User: The target is a DUF2691 family protein from an unclassified Clostridium: MIRGLRFKIPNEYNFFINKITDGINKDTYVWGIFEDQVFVEKGDFLFDSDIYSGQKFNEIISQSPYYATALNLQVFPCETNIQQVKNYNEFLSSNCELVFLICDVIFVDIYSKSMKIIEIIRLNAQNNNFQEIEYITDENDRIKEFDNYL

The starting design is a 64-residue minibinder: KRNRSFSEDEREIISILIRLMIDLSKSGDDDDDREILFELQSILISFIHQINGHPFFRFRRRRR

How does it sit?

Model: Two binder helices lie against the target's strands and loops. Binder Ile14, Ile18 and Ile48 gather around target Phe39, while binder Arg2, Arg4 and Arg11 pair with target aspartates. All structures and outcomes here are computed predictions, with nothing measured.

User: Give me a call on Arg64Met in the binder: keep, cut or indifferent?

Model: Indifferent; predicted binding is flat. Arg64 touches target Phe107 and methionine finds no lasting partner, so that contact seems dispensable. Arginine stays.

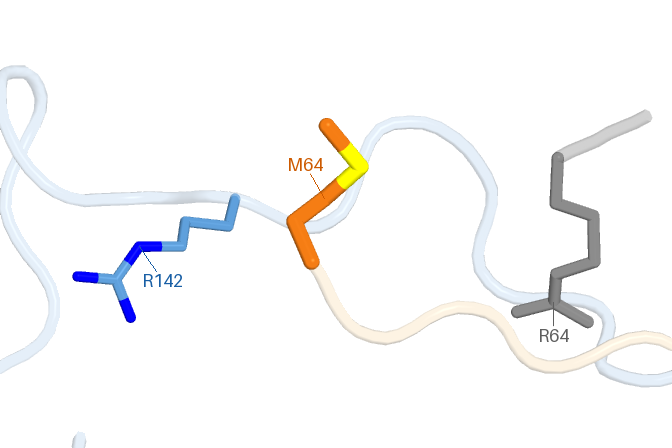
Arg64Met near target Arg142, with the old side chain gray, the new one orange and target residues blue. In every panel, a dashed line is a polar contact in that particular model; the discussion ignores those that don't recur across predictions.

User: How does Ser15Glu affect the favourability of binding?

Model: It is predicted to go down. Glutamate still touches target Lys42 but loses serine's hydrogen bond to the backbone of target Glu41, and binder Phe6 leaves target Phe39. A longer, negative side chain probably fits poorly beside that glutamate.

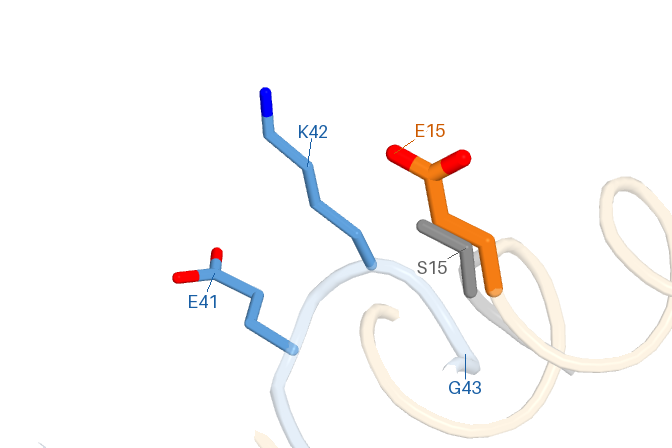
Ser15Glu with target Glu41, Lys42 and Gly43.

User: Is Arg11Gln a stronger or weaker binder than the best design so far?

Model: Weaker, as modelled, and its placement is uncertain. Neutral glutamine cannot reproduce arginine's salt bridge to target Asp44, which likely explains the drop.

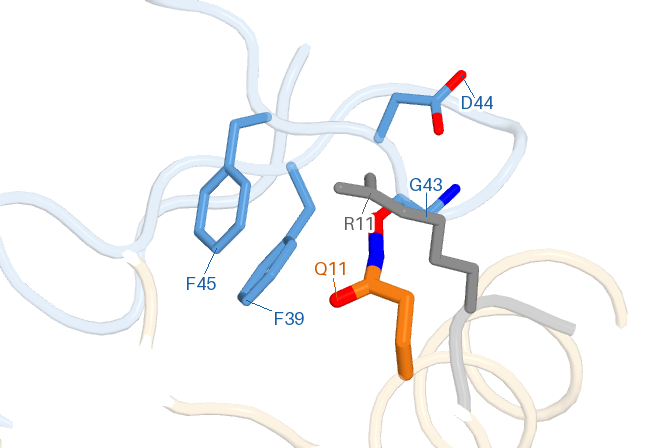
Arg11Gln with target Gly43, Asp44 and Phe45.

User: Does Ile18Met leave affinity intact?

Model: No, predicted affinity drops, with no reliable pose. Ile18 nestles against target Tyr13 and Phe39. Methionine is also hydrophobic, so isoleucine's compact, branched shape may matter.

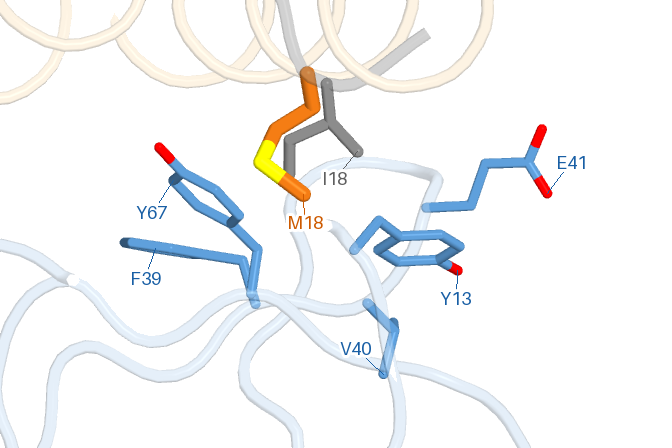
Ile18Met with target Tyr13, Phe39 and Tyr67.

User: Keep or cut Ile18Arg?

Model: Cut; predicted binding worsens greatly, again without a dependable pose. Arginine brings length and charge to that aromatic patch, where shedding its surrounding water would probably be costly.

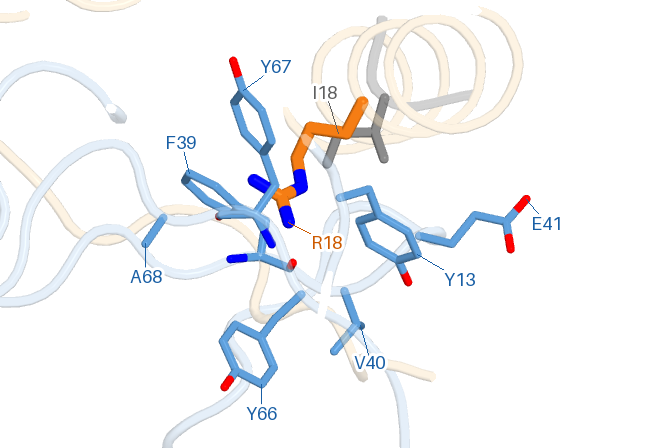
Ile18Arg with target Tyr13, Phe39 and Tyr67.

User: What does Arg58Lys do to the favourability of binding?

Model: It goes up in the prediction, making this the best design so far. Arg58 has no regular partner, whereas lysine rests against target Leu150, and binder Arg61 reaches target Cys103. With the charge unchanged, the slimmer side chain may let the tail settle closer.

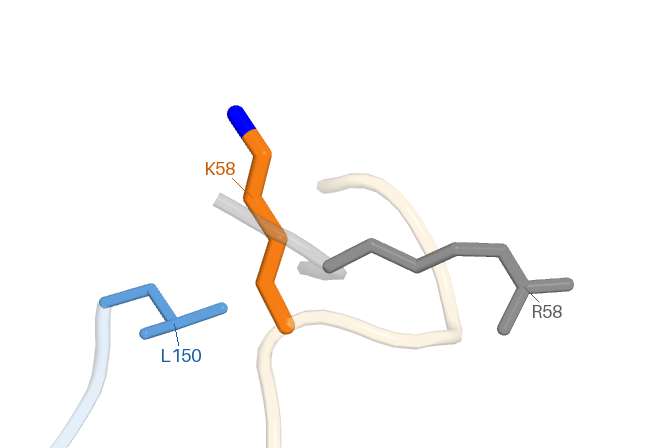
Arg58Lys with target Leu150.

User: Is the Arg11Glu variant stronger or weaker?

Model: Far weaker by prediction, and it cannot be placed reliably. Arg11 lies along target Gly43 and pairs with target Asp44. Glutamate presumably turns attraction into repulsion, which fits a larger loss than with glutamine.

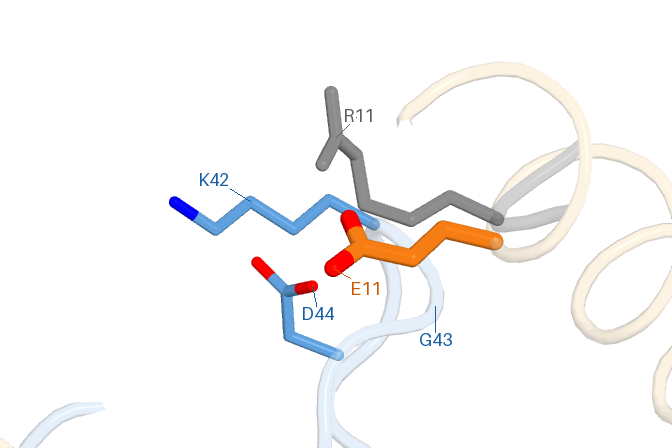
Arg11Glu with target Lys42, Gly43 and Asp44.

User: Does affinity survive Arg2Thr/Ile22Gln?

Model: No, predicted affinity falls sharply and the pose is unresolved. Threonine cannot make Arg2's salt bridges to target Asp36 and Asp50, and glutamine puts a polar group where Ile22 meets target Tyr13. Either swap could be responsible.

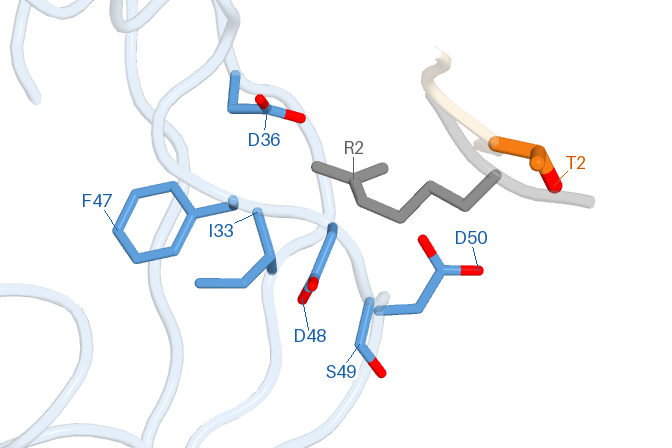
Arg2Thr with target Asp36, Ser49 and Asp50.

User: What is your call on His49Ser?

Model: Indifferent; modelled binding is level, so histidine stays. The smaller serine gives up contact with target Tyr149, and binder Arg61 leaves target Cys103. Neither contact appears essential.

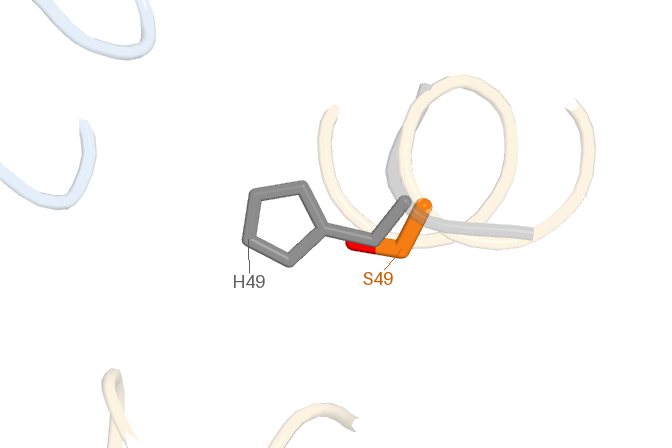
His49Ser on the binder.

User: How does the favourability of binding respond to Arg11Lys/Leu44Phe?

Model: It is predicted to rise, and both swaps join Lys58 in the best design so far. Lysine preserves the salt bridge to target Asp44. Phenylalanine keeps leucine's contact with target Thr69 and adds target Phe39. The pose shifts, bringing binder Ile45 to target Gln37 and binder Asn52 to target Phe45, while binder Met21 leaves target Tyr67. Better aromatic packing is plausible, but neither swap can be credited alone.

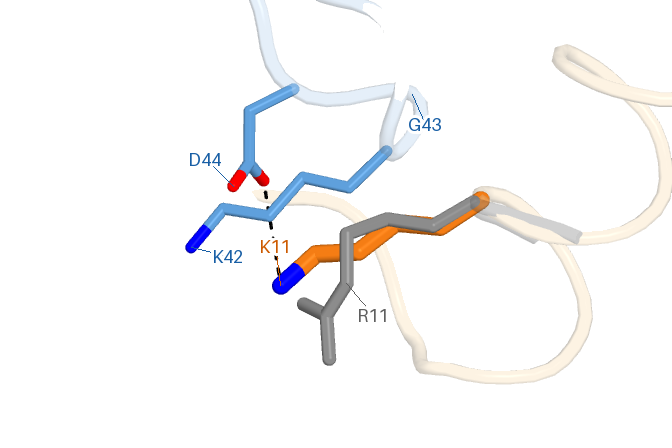
Arg11Lys with target Lys42, Gly43 and Asp44.

User: Is Gln41Leu stronger or weaker than that?

Model: Weaker, the prediction says. Gln41 sits against target Val105, whereas leucine only grazes target Thr69. Binder Phe44 also loses target Phe39 and Thr69, which may outweigh new contacts from the first helix to target Asn11 and Tyr67.

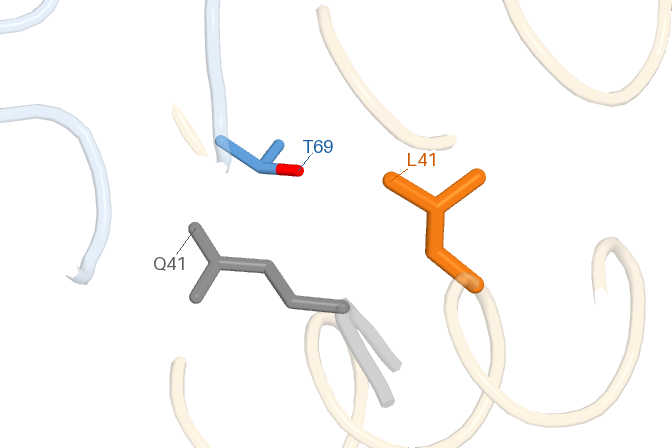
Gln41Leu with target Thr69.

User: Does Arg63Trp leave affinity intact?

Model: Yes, predicted affinity holds, and the swap is not adopted. Neither side chain engages the target consistently, so the large ring seems to add nothing. Binder Ile45 loses target Tyr149 without evident cost.

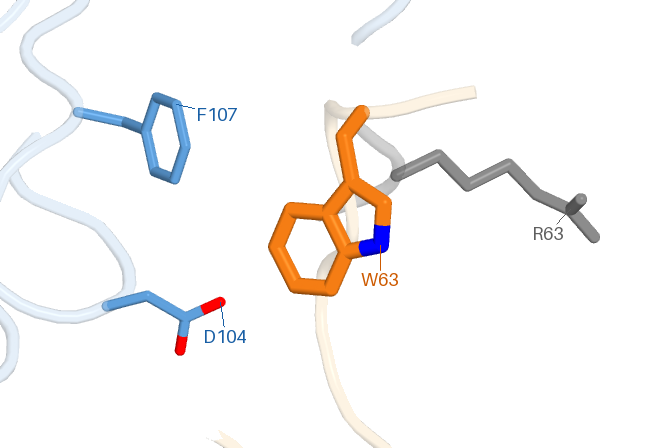
Arg63Trp with target Asp104 and Phe107.

User: Keep, cut or indifferent on Phe57Ile/Arg63Trp?

Model: Indifferent; computed binding is flat, so neither carries forward. Position 57 has no stable target contact before or after, tryptophan merely brushes target Arg142, and binder Asn52 leaves target Phe45. These tail positions look tolerant.

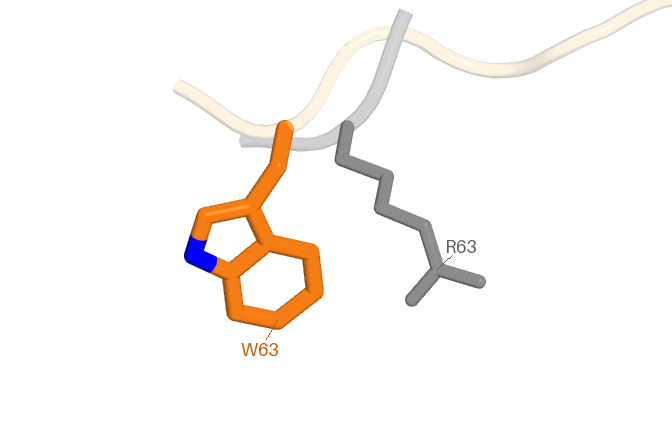
Arg63Trp on the binder.

User: How does Phe44Tyr/Asn52Asp affect the favourability of binding?

Model: It goes down, as modelled. Tyrosine hydrogen-bonds to target Thr69 but loses target Phe39, and aspartate only skims target Phe45, where asparagine rested. The pose shifts, separating binder Ile45 from target Gln37. New hydrogen bonds apparently fail to repay the lost packing, though the swaps' effects cannot be separated.

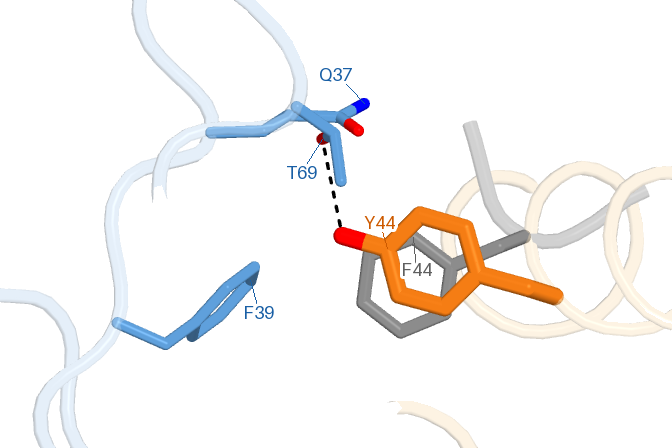
Phe44Tyr with target Gln37, Phe39 and Thr69.

User: Is Ile45Lys stronger or weaker?

Model: Neither; it is predicted to be about on par, and isoleucine stays. Ile45 touches target Gln37 and Tyr149, with its backbone hydrogen-bonded to that glutamine. Lysine trades these for a salt bridge to target Asp104, seemingly an even exchange.

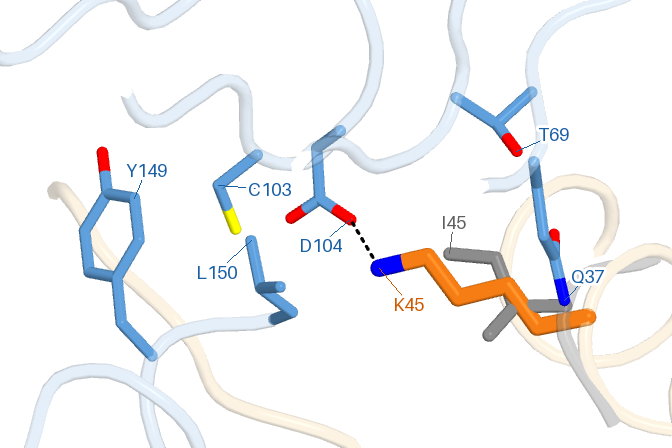
Ile45Lys with target Gln37, Asp104 and Tyr149.

User: Is affinity intact with Arg4Ala/Lys11Asp?

Model: No, predicted affinity plunges, and no trustworthy pose emerges. Alanine cannot supply Arg4's salt bridge to target Asp36, and aspartate replaces the positive partner of target Asp44 with a like charge. That echoes Arg11Glu, but Arg4's share is unknown.

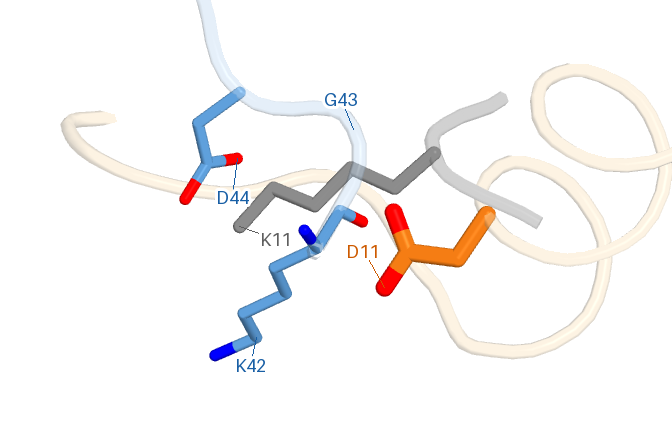
Lys11Asp with target Lys42, Gly43 and Asp44.

User: Your call on Ser25Leu/Ile48Asn?

Model: Cut; predicted binding is much worse. Leucine touches target Asn11 as serine does. Asparagine hydrogen-bonds to target Gln37 but abandons Ile48's contacts with target Phe39 and Phe45, and binder Ile45 loses its contacts too. Lost hydrophobic packing is a likely cause, although Leu25 may contribute.

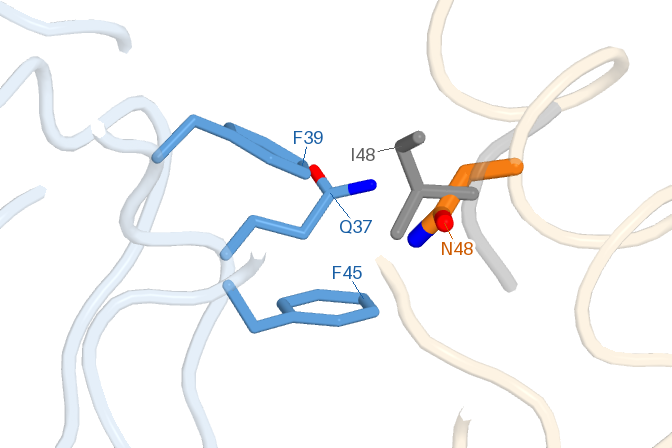
Ile48Asn with target Gln37, Phe39 and Phe45.

User: What happens to the favourability of binding with Phe6Leu?

Model: It is predicted to go up, giving a new best design so far. Phe6 touches target Phe39 and Phe45, while leucine sits against target Asp44 and Phe45. Binder Asn52 loses target Phe45. A smaller hydrophobic group may fit this loop better, but the contacts alone do not explain the gain.

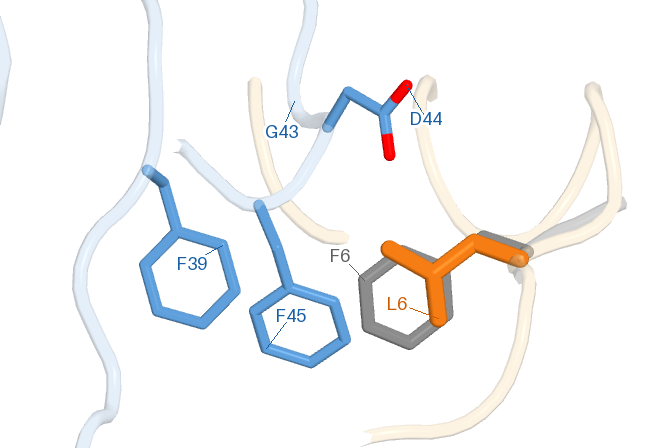
Phe6Leu with target Phe39, Asp44 and Phe45.

User: Is Ser25Gln stronger or weaker?

Model: Weaker, by prediction. Glutamine keeps serine's contact with target Asn11 and adds a hydrogen bond to it, while binder Met21 and Arg2 also gain contacts. These changes do not account for the drop.

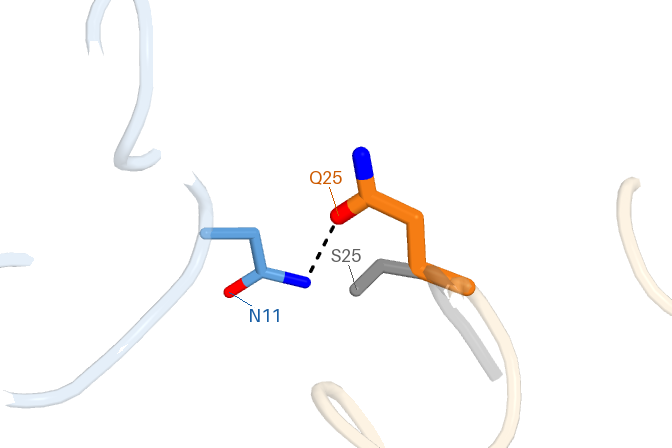
Ser25Gln with target Asn11.

User: Which design is best overall?

Model: The one carrying Phe6Leu/Arg11Lys/Leu44Phe/Arg58Lys. It is predicted to bind far better than the start, with a confidently modelled interface.

Its sequence is: KRNRSLSEDEKEIISILIRLMIDLSKSGDDDDDREILFELQSIFISFIHQINGHPFFKFRRRRR

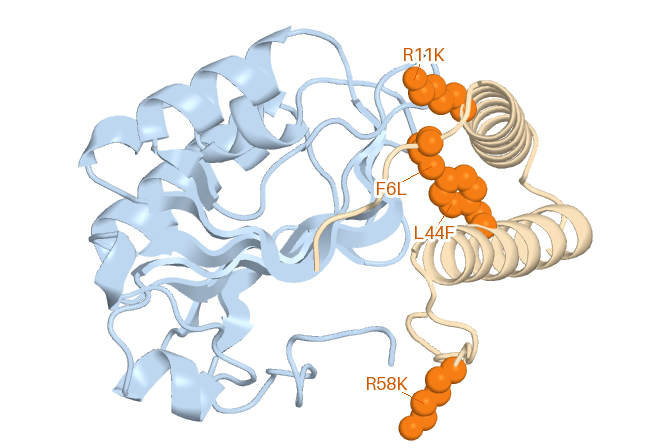
The final complex, with the target pale blue, the binder pale orange and side chains that differ from the start as orange spheres.

User: What does this target want from a binder?

Model: The predictions favour hydrophobic cover for the target's aromatic patch of Tyr13, Phe39, Phe45 and Tyr67. On the binder, that means isoleucine at 18 and leucine at 6, and probably phenylalanine at 44 and isoleucine at 22 and 48, though those were changed only in pairs.

Around the patch, they favour a positive residue at binder position 11 facing target Asp44, small serines at binder positions 15 and 25, glutamine at 41 beside target Val105, and lysine at 58 against target Leu150. Binder Arg2 and Arg4 are prudent to retain, while binder positions 45, 49, 57, 63 and 64 tolerate the swaps tried.

They disfavour a neutral or especially a negative residue at binder position 11, longer side chains at 15, 18 and 25, and probably polar groups that displace packing on the aromatic patch. An extra hydrogen bond alone does not guarantee better predicted binding.